# Substitutions in an antibody Fv directed at RNA polymerase subunit delta

A helical tyrosine, engaged by both side chains and backbone of the antibody, marks the modelled site on DNA-directed RNA polymerase subunit delta from Mycoplasmatota. All structures and binding outcomes here are computed predictions rather than measurements.

Target: MKTMVDVAIEYLNSHGQDNFENIFTAVKKEFQEKWQNEAKKNNLTMEEILVKKTGEFYKLLTVYAKFTHLGNNEWDLSYIEK

Starting Fv: VH: QVQLVQSGAEVKKPGSSVKVSCKASGGNFFDGAPSWVRQAPGQGLEWMGWIMPGINYRNYAQKFQGRVIITADESSNTAYMELNSLKSEDTAVYYCAKELLDDDDEDDDDFYHPLAIWGQGTMVTVSS VL: DIVLTQTPLSLPVSLGDQASISCRSSQSLLDSDGNTSLHWYLQKPGQSPKLLIYKVSNRASGVPDRFSGSGSGTDFTLKISRVEAEDLGVYFCSQDDDSLRSTFGAGTKLELK

Modelled complex:
């Protein structure tokens, strides 16, 4: 089962460095059905649950060694992941 | 270890604005979602909002929507909170605070927001 | 917003006593991942708040093991097994919901009899 990390790695390998919004669009596309079901179960709108998912993905980009912040909202894989 | 140092105390008149700064040292301010929390004299804690500085994404408590602006400057490792249209009931100590992100479990996709690191607070007094 | 109700609002103790502070939420704090983002803070006089317990029962770094948190759903408890002078102050519970919006309880003042 793919994780958000797996999707982001696949995206960055094929597209090169990109901004958060574009990378997260690929992540949202992969998990859209799962997150829609999760929102329904918890009586949340999709917009509401996406705040938390945005925070989770931002955490992955900022603190894990797999990713590097290049500044000015540009993100890429760390050297060790390639 | 990260330390948060805030700007000095301010005395303001009703209807004016205040902008409080919060500078991080000894660490990266951009690895989380720092918050602003205020405390009126003798009262409890009231969350105002947060910012994810690396992507400039903000969320505000409903009570402050339209009056608060939270910003960040990556180059100076500093966050700001501006509160407009001040009233006497805005007299409070204003804190910046941030979570200490757990980086040892990349399989944990839960985000939680405990405020582990706090600034010293900035007293803002609003009086006519 | 989710309301957190703390009881008691004031808790007079003698040093060495066990203390117990309750936090009750207006709705279940069980999130979509099966976790509960309920945290406890201590604010000593003249100081900034300090994180004690995160996610119900996890002690923050440097917090003594005489502090413990428990609970689920809507009912949560912070316990201090033997109160020391350094434990006096105001205790706040807090929560962050699935939209990462936070609320705090009104506080419980732990003070000497």
């Amino acid at each position: 089962m793919k994780t958000m990390v797996d999707v982001a790695i696949e995206y960055l390998n094929s597209h090169g460095q990109d901004n958060f919004e574009n990378i997260f669009t690929a992540v949202k596309k992969e998990f859209q059905e799962k997150w829609q079901n999760e929102a329904k179960k918890n009586n949340l709108t999709m917009e509401e649950i996406l705040v938390k998912k945005t925070g989770e993905f931002y955490k992955l980009l900022t603190v894990y060694a797999k990713f590097t912040h290049l500044g000015n909202n540009e993100w890429d894989l760390s050297y060790i992941e390639k | 270890q990260v330390q948060l140092v805030q700007s000095g105390a301010e005395v303001k008149k009703p209807g004016s604005s205040v902008k409080v700064s919060c500078k991080a040292s000894g660490g990266n301010f951009f690895d989380g979602a720092p918050s602003w929390v205020r405390q009126a004299p003798g009262q409890g804690l009231e969350w105002m909002g947060w910012i994810m500085p690396g992507i400039n994404y903000r969320n505000y408590a409903q009570k402050f929507q339209g009056r608060v602006i939270i910003t960040a400057d990556e180059s100076s490792n500093t966050a700001y909170m501006e509160l407009n249209s001040l009233k006497s009931e805005d007299t409070a100590v204003y804190y910046c605070a941030k979570e200490l992100l757990d980086d040892d479990d990349e399989d944990d996709d839960d985000f939680y927001h405990p405020l582990a690191i706090w600034g010293q607070g900035t007293m803002v007094t609003v009086s006519s | 917003d989710i309301v957190l109700t703390q009881t008691p609002l004031s808790l007079p103790v003698s040093l060495g006593d066990q203390a117990s502070i309750s936090c009750r939420s207006s709705q279940s704090l069980l999130d979509s991942d099966g976790n509960t983002s309920l945290h406890w803070y201590l604010q000593k006089p003249g100081q900034s708040p300090k994180l004690l317990i995160y996610k119900v029962s996890n002690r923050a770094s440097g917090v003594p093991d005489r502090f413990s948190g428990s609970g689920s759903g809507t009912d949560f408890t912070l316990k201090i097994s033997r109160v020391e002078a350094e434990d006096l102050g105001v205790y706040f519970c807090s929560q962050d919901d699935d939209s990462l919006r936070s609320t705090f309880g009104a506080g419980t003042k732990l003070e000497l009899k």

Numbering is sequential along each chain. Antibody residues carry VH or VL, and unprefixed residues belong to the target. Initially, CDR-H1 and CDR-H2 meet the tyrosine, Y58, while CDR-H3 lies along E56, K59, V63 and Y64, and the VL loops gather around K52.

## Trial 1: VH D103E and VL D98Y

VH D103 grazes V63 and Y64, while VL D98 rests against L44 and forms a salt bridge with K52. Predicted affinity rises, and both substitutions are kept. VH E103 has no stable contact, but VL Y98 lies against N42, L44, I49 and K52 and hydrogen-bonds to E38. The ring's wider coverage may outweigh the salt bridges lost here and at VL D33.

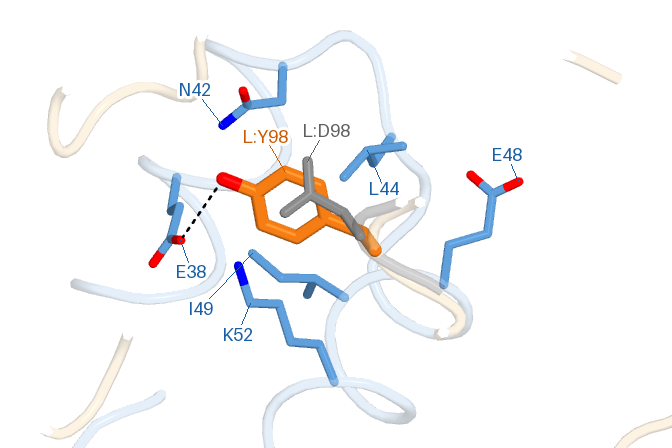
VL D98Y near E38, L44, I49 and K52, with the old side chain gray, the new one orange and target residues blue. Throughout, dashed lines are the polar contacts of just the one model drawn; a bond that most other predictions lack is treated as absent in the text.

## Trial 2: VH E99K and VH Y112P

VH E99 has no persistent contact, and VH Y112 only brushes K59. Relative to the best design so far, the predicted effect is negative. Neither new residue engages the target, the pose shifts, and VH F111 leaves G55, E56 and K59. The proline or the charge reversal may distort CDR-H3.

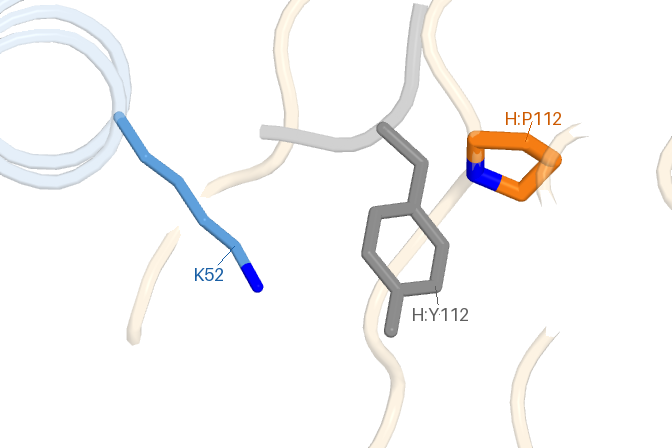
VH Y112P, shown with K52.

## Trial 3: VH L101E and VH F111L

VH L101 touches K59 and V63, and VH F111 covers G55, E56 and K59. Predicted affinity falls sharply. VH E101 finds no steady partner, and VH L111 retains only E56. Together the changes probably strip nonpolar cover from V63 and the hydrocarbon stem of K59.

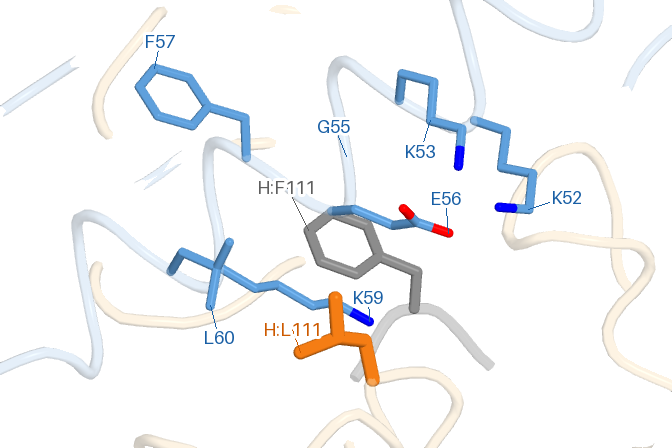
VH F111L beside G55, E56, K59 and L60.

## Trial 4: VH D108Y and VL S99H

VH D108 makes no lasting contact, while VL S99 skims E48 and V51. The pair is disfavored by the calculation. VH Y108 stays unengaged, and VL H99 hydrogen-bonds to K59 in a shifted pose. VH F111 loses G55 and K59, and VL D31 loses its salt bridge to K52, which may cost more than the new bond returns.

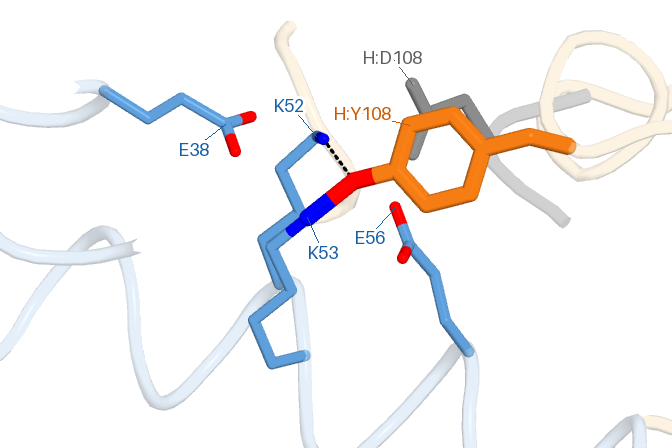
VH D108Y, shown with E38, K52, K53 and E56.

## Trial 5: VH Y57L and VH L101V

VH Y57 sits against T54, and VH L101 spans K59 and V63. Predicted affinity is lower than for the best design so far. The pose moves, with VH L57 still on T54 but VH V101 reaching only V63. Valine may be too short to bridge both partners, although its effect is not isolated.

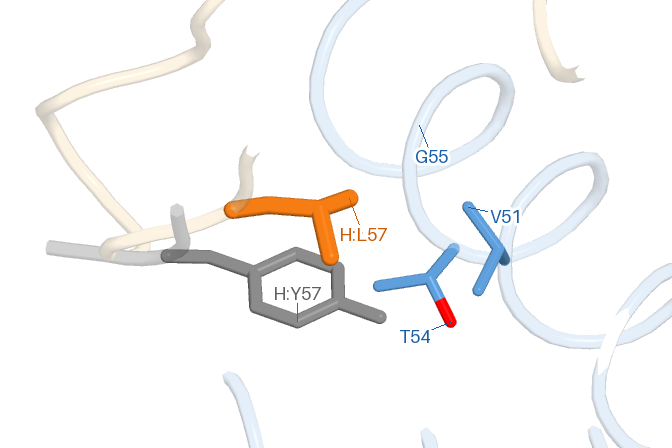
VH Y57L near V51, T54 and G55.

## Trial 6: VH F111I and VH Y112E

VH F111 lies across G55, E56 and K59, the last of which VH Y112 lightly touches. Predicted affinity falls. VH I111 merely grazes E56, K59 and L60, and VH E112 has no stable contact. A shorter, branched side chain at VH 111 seems less able to lie along this helix.

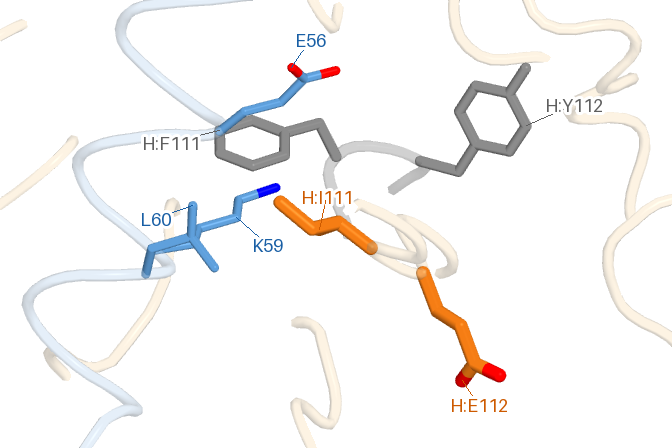
VH F111I and VH Y112E near E56, K59 and L60, with the old binder overlaid on the new pose.

## Trial 7: VH G54A, VH D105R, VH D108W and VL Y98R

The VH G54 backbone bonds to Y58, VH D105 brushes Y64, and VH D108 is unengaged. VL Y98 contacts E38, N42, L44, I49 and K52. Predicted affinity is essentially unchanged, and the set is not kept. In a shifted pose, VH A54 touches Y58, VH R105 has no steady partner, VH W108 covers L60, V63 and Y64, and VL R98 pairs with E56. The new contacts may roughly offset those lost with the VL tyrosine.

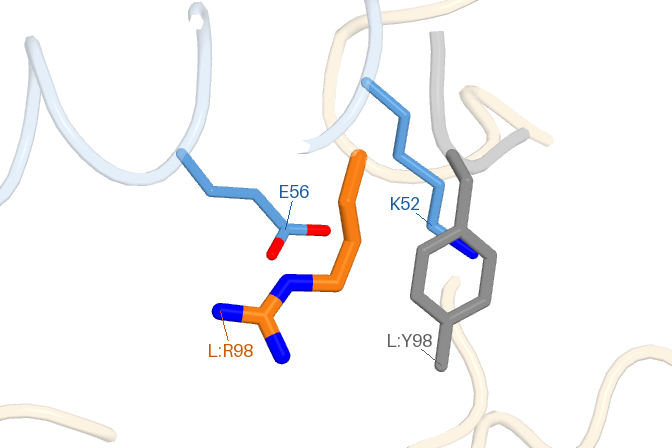
VL Y98R near K52 and E56, with the old binder overlaid on the new pose.

## Trial 8: VH F30V and VH Y57W

VH F30 bonds to Y58 through its backbone, and VH Y57 rests on T54. The predicted effect is positive, making this the best design so far. VH V30 preserves the backbone bond, while VH W57 covers T54 and takes over V51 from VH W50. The larger ring plausibly helps, as may new CDR-H3 contacts with V63 and Y64.

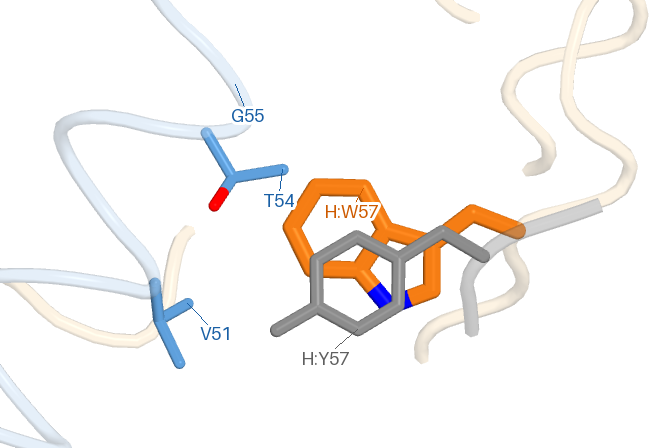
VH Y57W beside V51, T54 and G55.

## Trial 9: VH M52F and VH D108E

VH M52 contacts G55 and Y58. VH D108 by now reaches T3, M4 and L60 and bonds to the backbone of M4 and V5. Predicted affinity is higher, and both substitutions carry forward. VH F52 adds K59, while VH E108 keeps the backbone bonds and also leans on V5. Either larger side chain may fill its site more closely.

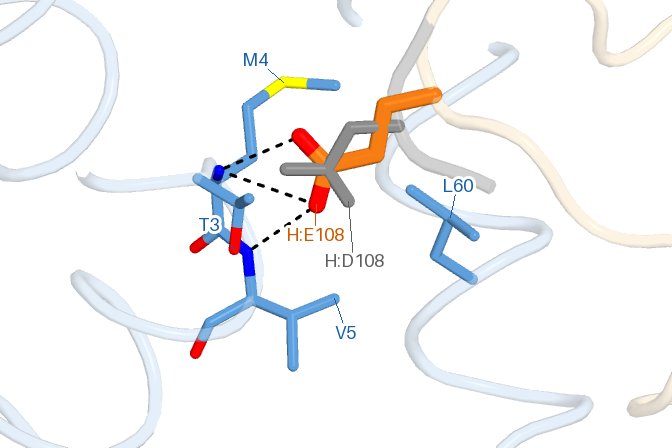
VH D108E with T3, M4, V5 and L60.

## Trial 10: VH H113F and VL S99G

VH H113 has only a glancing contact with K59, as does VL S99 with V51. The calculation strongly disfavors the pair. Neither replacement engages the target, and contacts with H69, W75 and Y64 are lost elsewhere in VH. The local contacts do not explain so large an effect, though glycine may loosen CDR-L3.

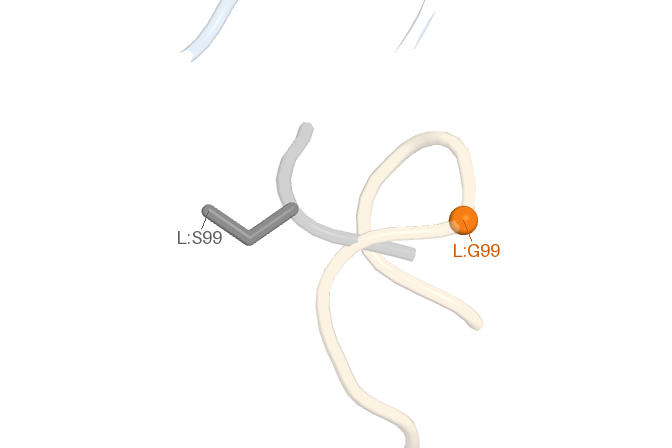
VL S99G, with the old binder overlaid on the new pose and no target residue near enough to draw.

## Trial 11: VH D31N and VL L100K

VH D31 lies against T62, and VL L100 skims V51, K52 and G55. The predicted effect is negative. VH N31 keeps T62, VL K100 makes no stable contact, and VH E108 loses part of its hold on M4 and V5. Lysine may be poorly suited to a spot beside nonpolar V51 and positive K52.

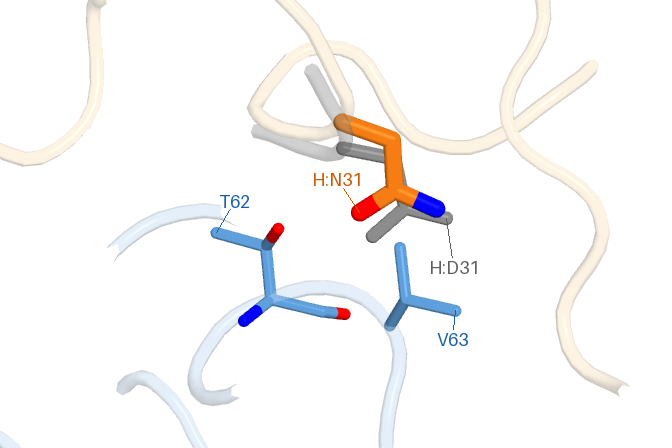
VH D31N near T62 and V63.

## Trial 12: VH F52L, VH E99K, VL S32I and VL S99G

VH F52 covers G55, Y58 and K59, and VH E99 now forms a salt bridge with K59. VL S32 hydrogen-bonds to E38, and VL S99 brushes V51. Predicted affinity is far lower. VH L52 keeps only Y58, VL I32 moves to N42 and K52, and VH K99 and VL G99 are unengaged. The pose shifts and the backbone bonds to Y58 break, so several losses probably combine.

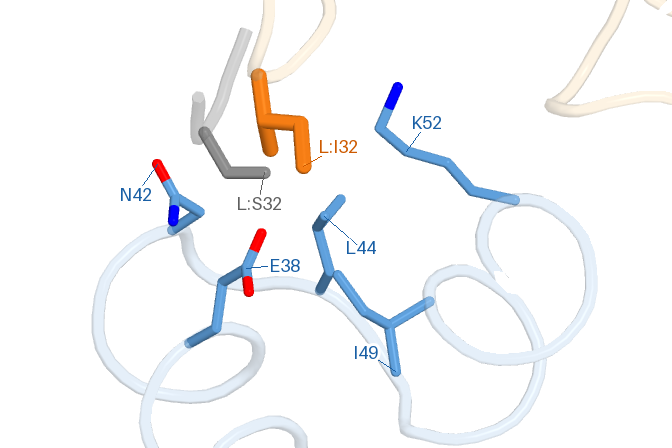
VL S32I, shown with E38, N42, L44 and K52.

## Trial 13: VH V30A, VH F52M, VH L101N and VL L100N

VH V30 contacts Y58 and H69, VH F52 covers G55, Y58 and K59, and VH L101 spans K59 and V63. VL L100 sits loosely by V51, K52 and G55. The predicted effect is strongly negative. VH A30 loses H69, and VH M52 and VH N101 both lose K59. A new bond from VL N100 to the K52 backbone apparently cannot replace this packing.

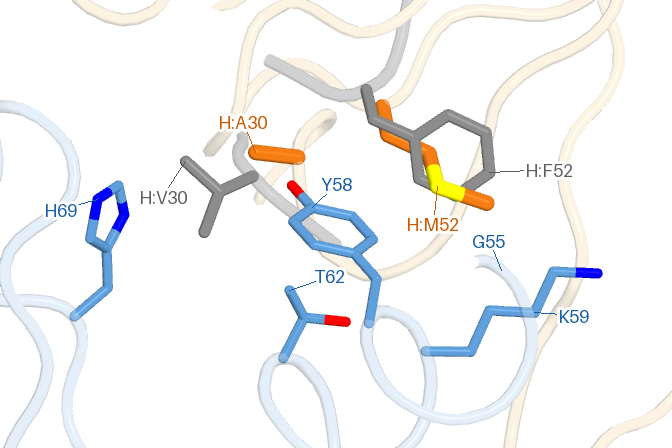
VH F52M and VH V30A with G55, Y58, K59 and H69.

## Trial 14: VH E106L, VH F111M, VH H113F and VL L30V

VH E106 grazes Y64, VH F111 lies on E56, K59 and L60, VH H113 brushes K59, and VL L30 is unengaged. The set is favored by the calculation and is kept. VH L106 settles against V63 and Y64, while VH M111 retains the phenylalanine's partners and adds a backbone bond to K59. These are the likelier contributors, since VH F113 and VL V30 lack steady contacts. VH H113F, also part of trial 10, is tolerated in this combination.

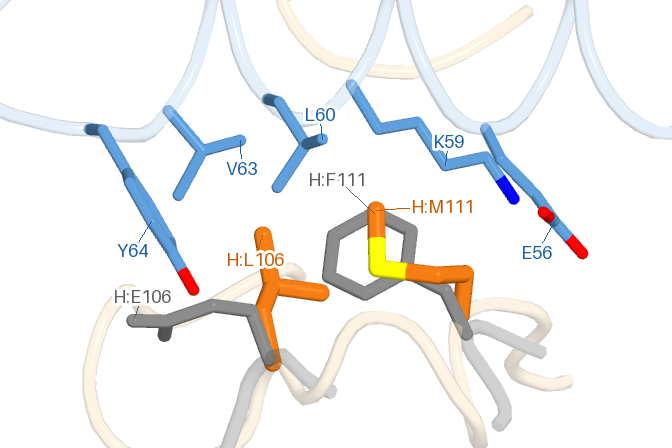
VH F111M and VH E106L with E56, K59, L60, V63 and Y64.

## Trial 15: VH E103D and VH M111D

VH E103 touches Y64 and bonds to the A65 backbone, while VH M111 spans E56, K59 and L60. Predicted affinity falls. VH D103 contacts V63 and Y64 but loses the A65 bond. VH D111 gains a salt bridge to K52, yet leaves K59 and L60 and sits near E56. Shorter reach and charge repulsion are plausible causes.

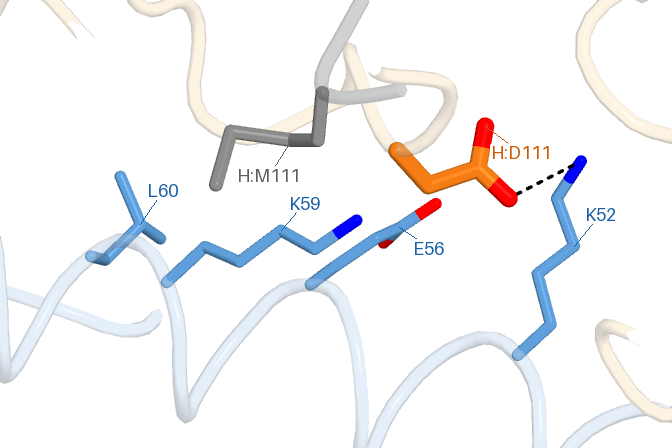
VH M111D near K52, E56, K59 and L60.

## The final design and what the target favors

The trial 14 design is the best overall, with predicted affinity far higher than at the start and a confidently modelled interface. It carries F30V, M52F, Y57W, D103E, E106L, D108E, F111M and H113F in VH, and L30V and D98Y in VL.

Final Fv: VH: QVQLVQSGAEVKKPGSSVKVSCKASGGNFVDGAPSWVRQAPGQGLEWMGWIFPGINWRNYAQKFQGRVIITADESSNTAYMELNSLKSEDTAVYYCAKELLDEDDLDEDDMYFPLAIWGQGTMVTVSS VL: DIVLTQTPLSLPVSLGDQASISCRSSQSLVDSDGNTSLHWYLQKPGQSPKLLIYKVSNRASGVPDRFSGSGSGTDFTLKISRVEAEDLGVYFCSQDDYSLRSTFGAGTKLELK

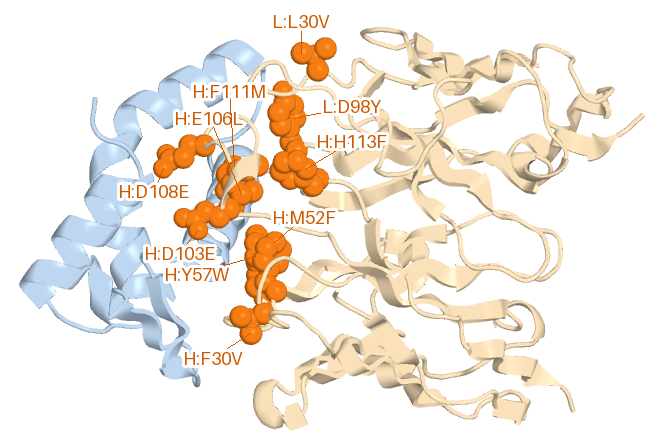
The final complex, with the target pale blue, the binder pale orange and side chains that differ from the start as orange spheres.

Because every trial combines substitutions, preferences at single positions are inferences. The predictions favor broad nonpolar cover from V51 to Y64: tryptophan at VH 57, phenylalanine at VH 52, leucine at VH 101 and VH 106, and methionine or phenylalanine at VH 111. Y58 is held by VH F52, VH I55 and backbone bonds from VH 30 and VH 54, while tyrosine at VL 98 covers L44 and K52.

Acidic residues are favored where they have a partner: VH E99 with K59, VH E103 with the A65 backbone, and VH E108 with the backbone of M4 and V5. The predictions disfavor designs with shorter or polar residues at VH 101, branched or acidic ones at VH 111, lysine at VH 99 or VL 100, or glycine at VL 99. They also generally disfavor gaining a polar bond at the expense of packing around K59.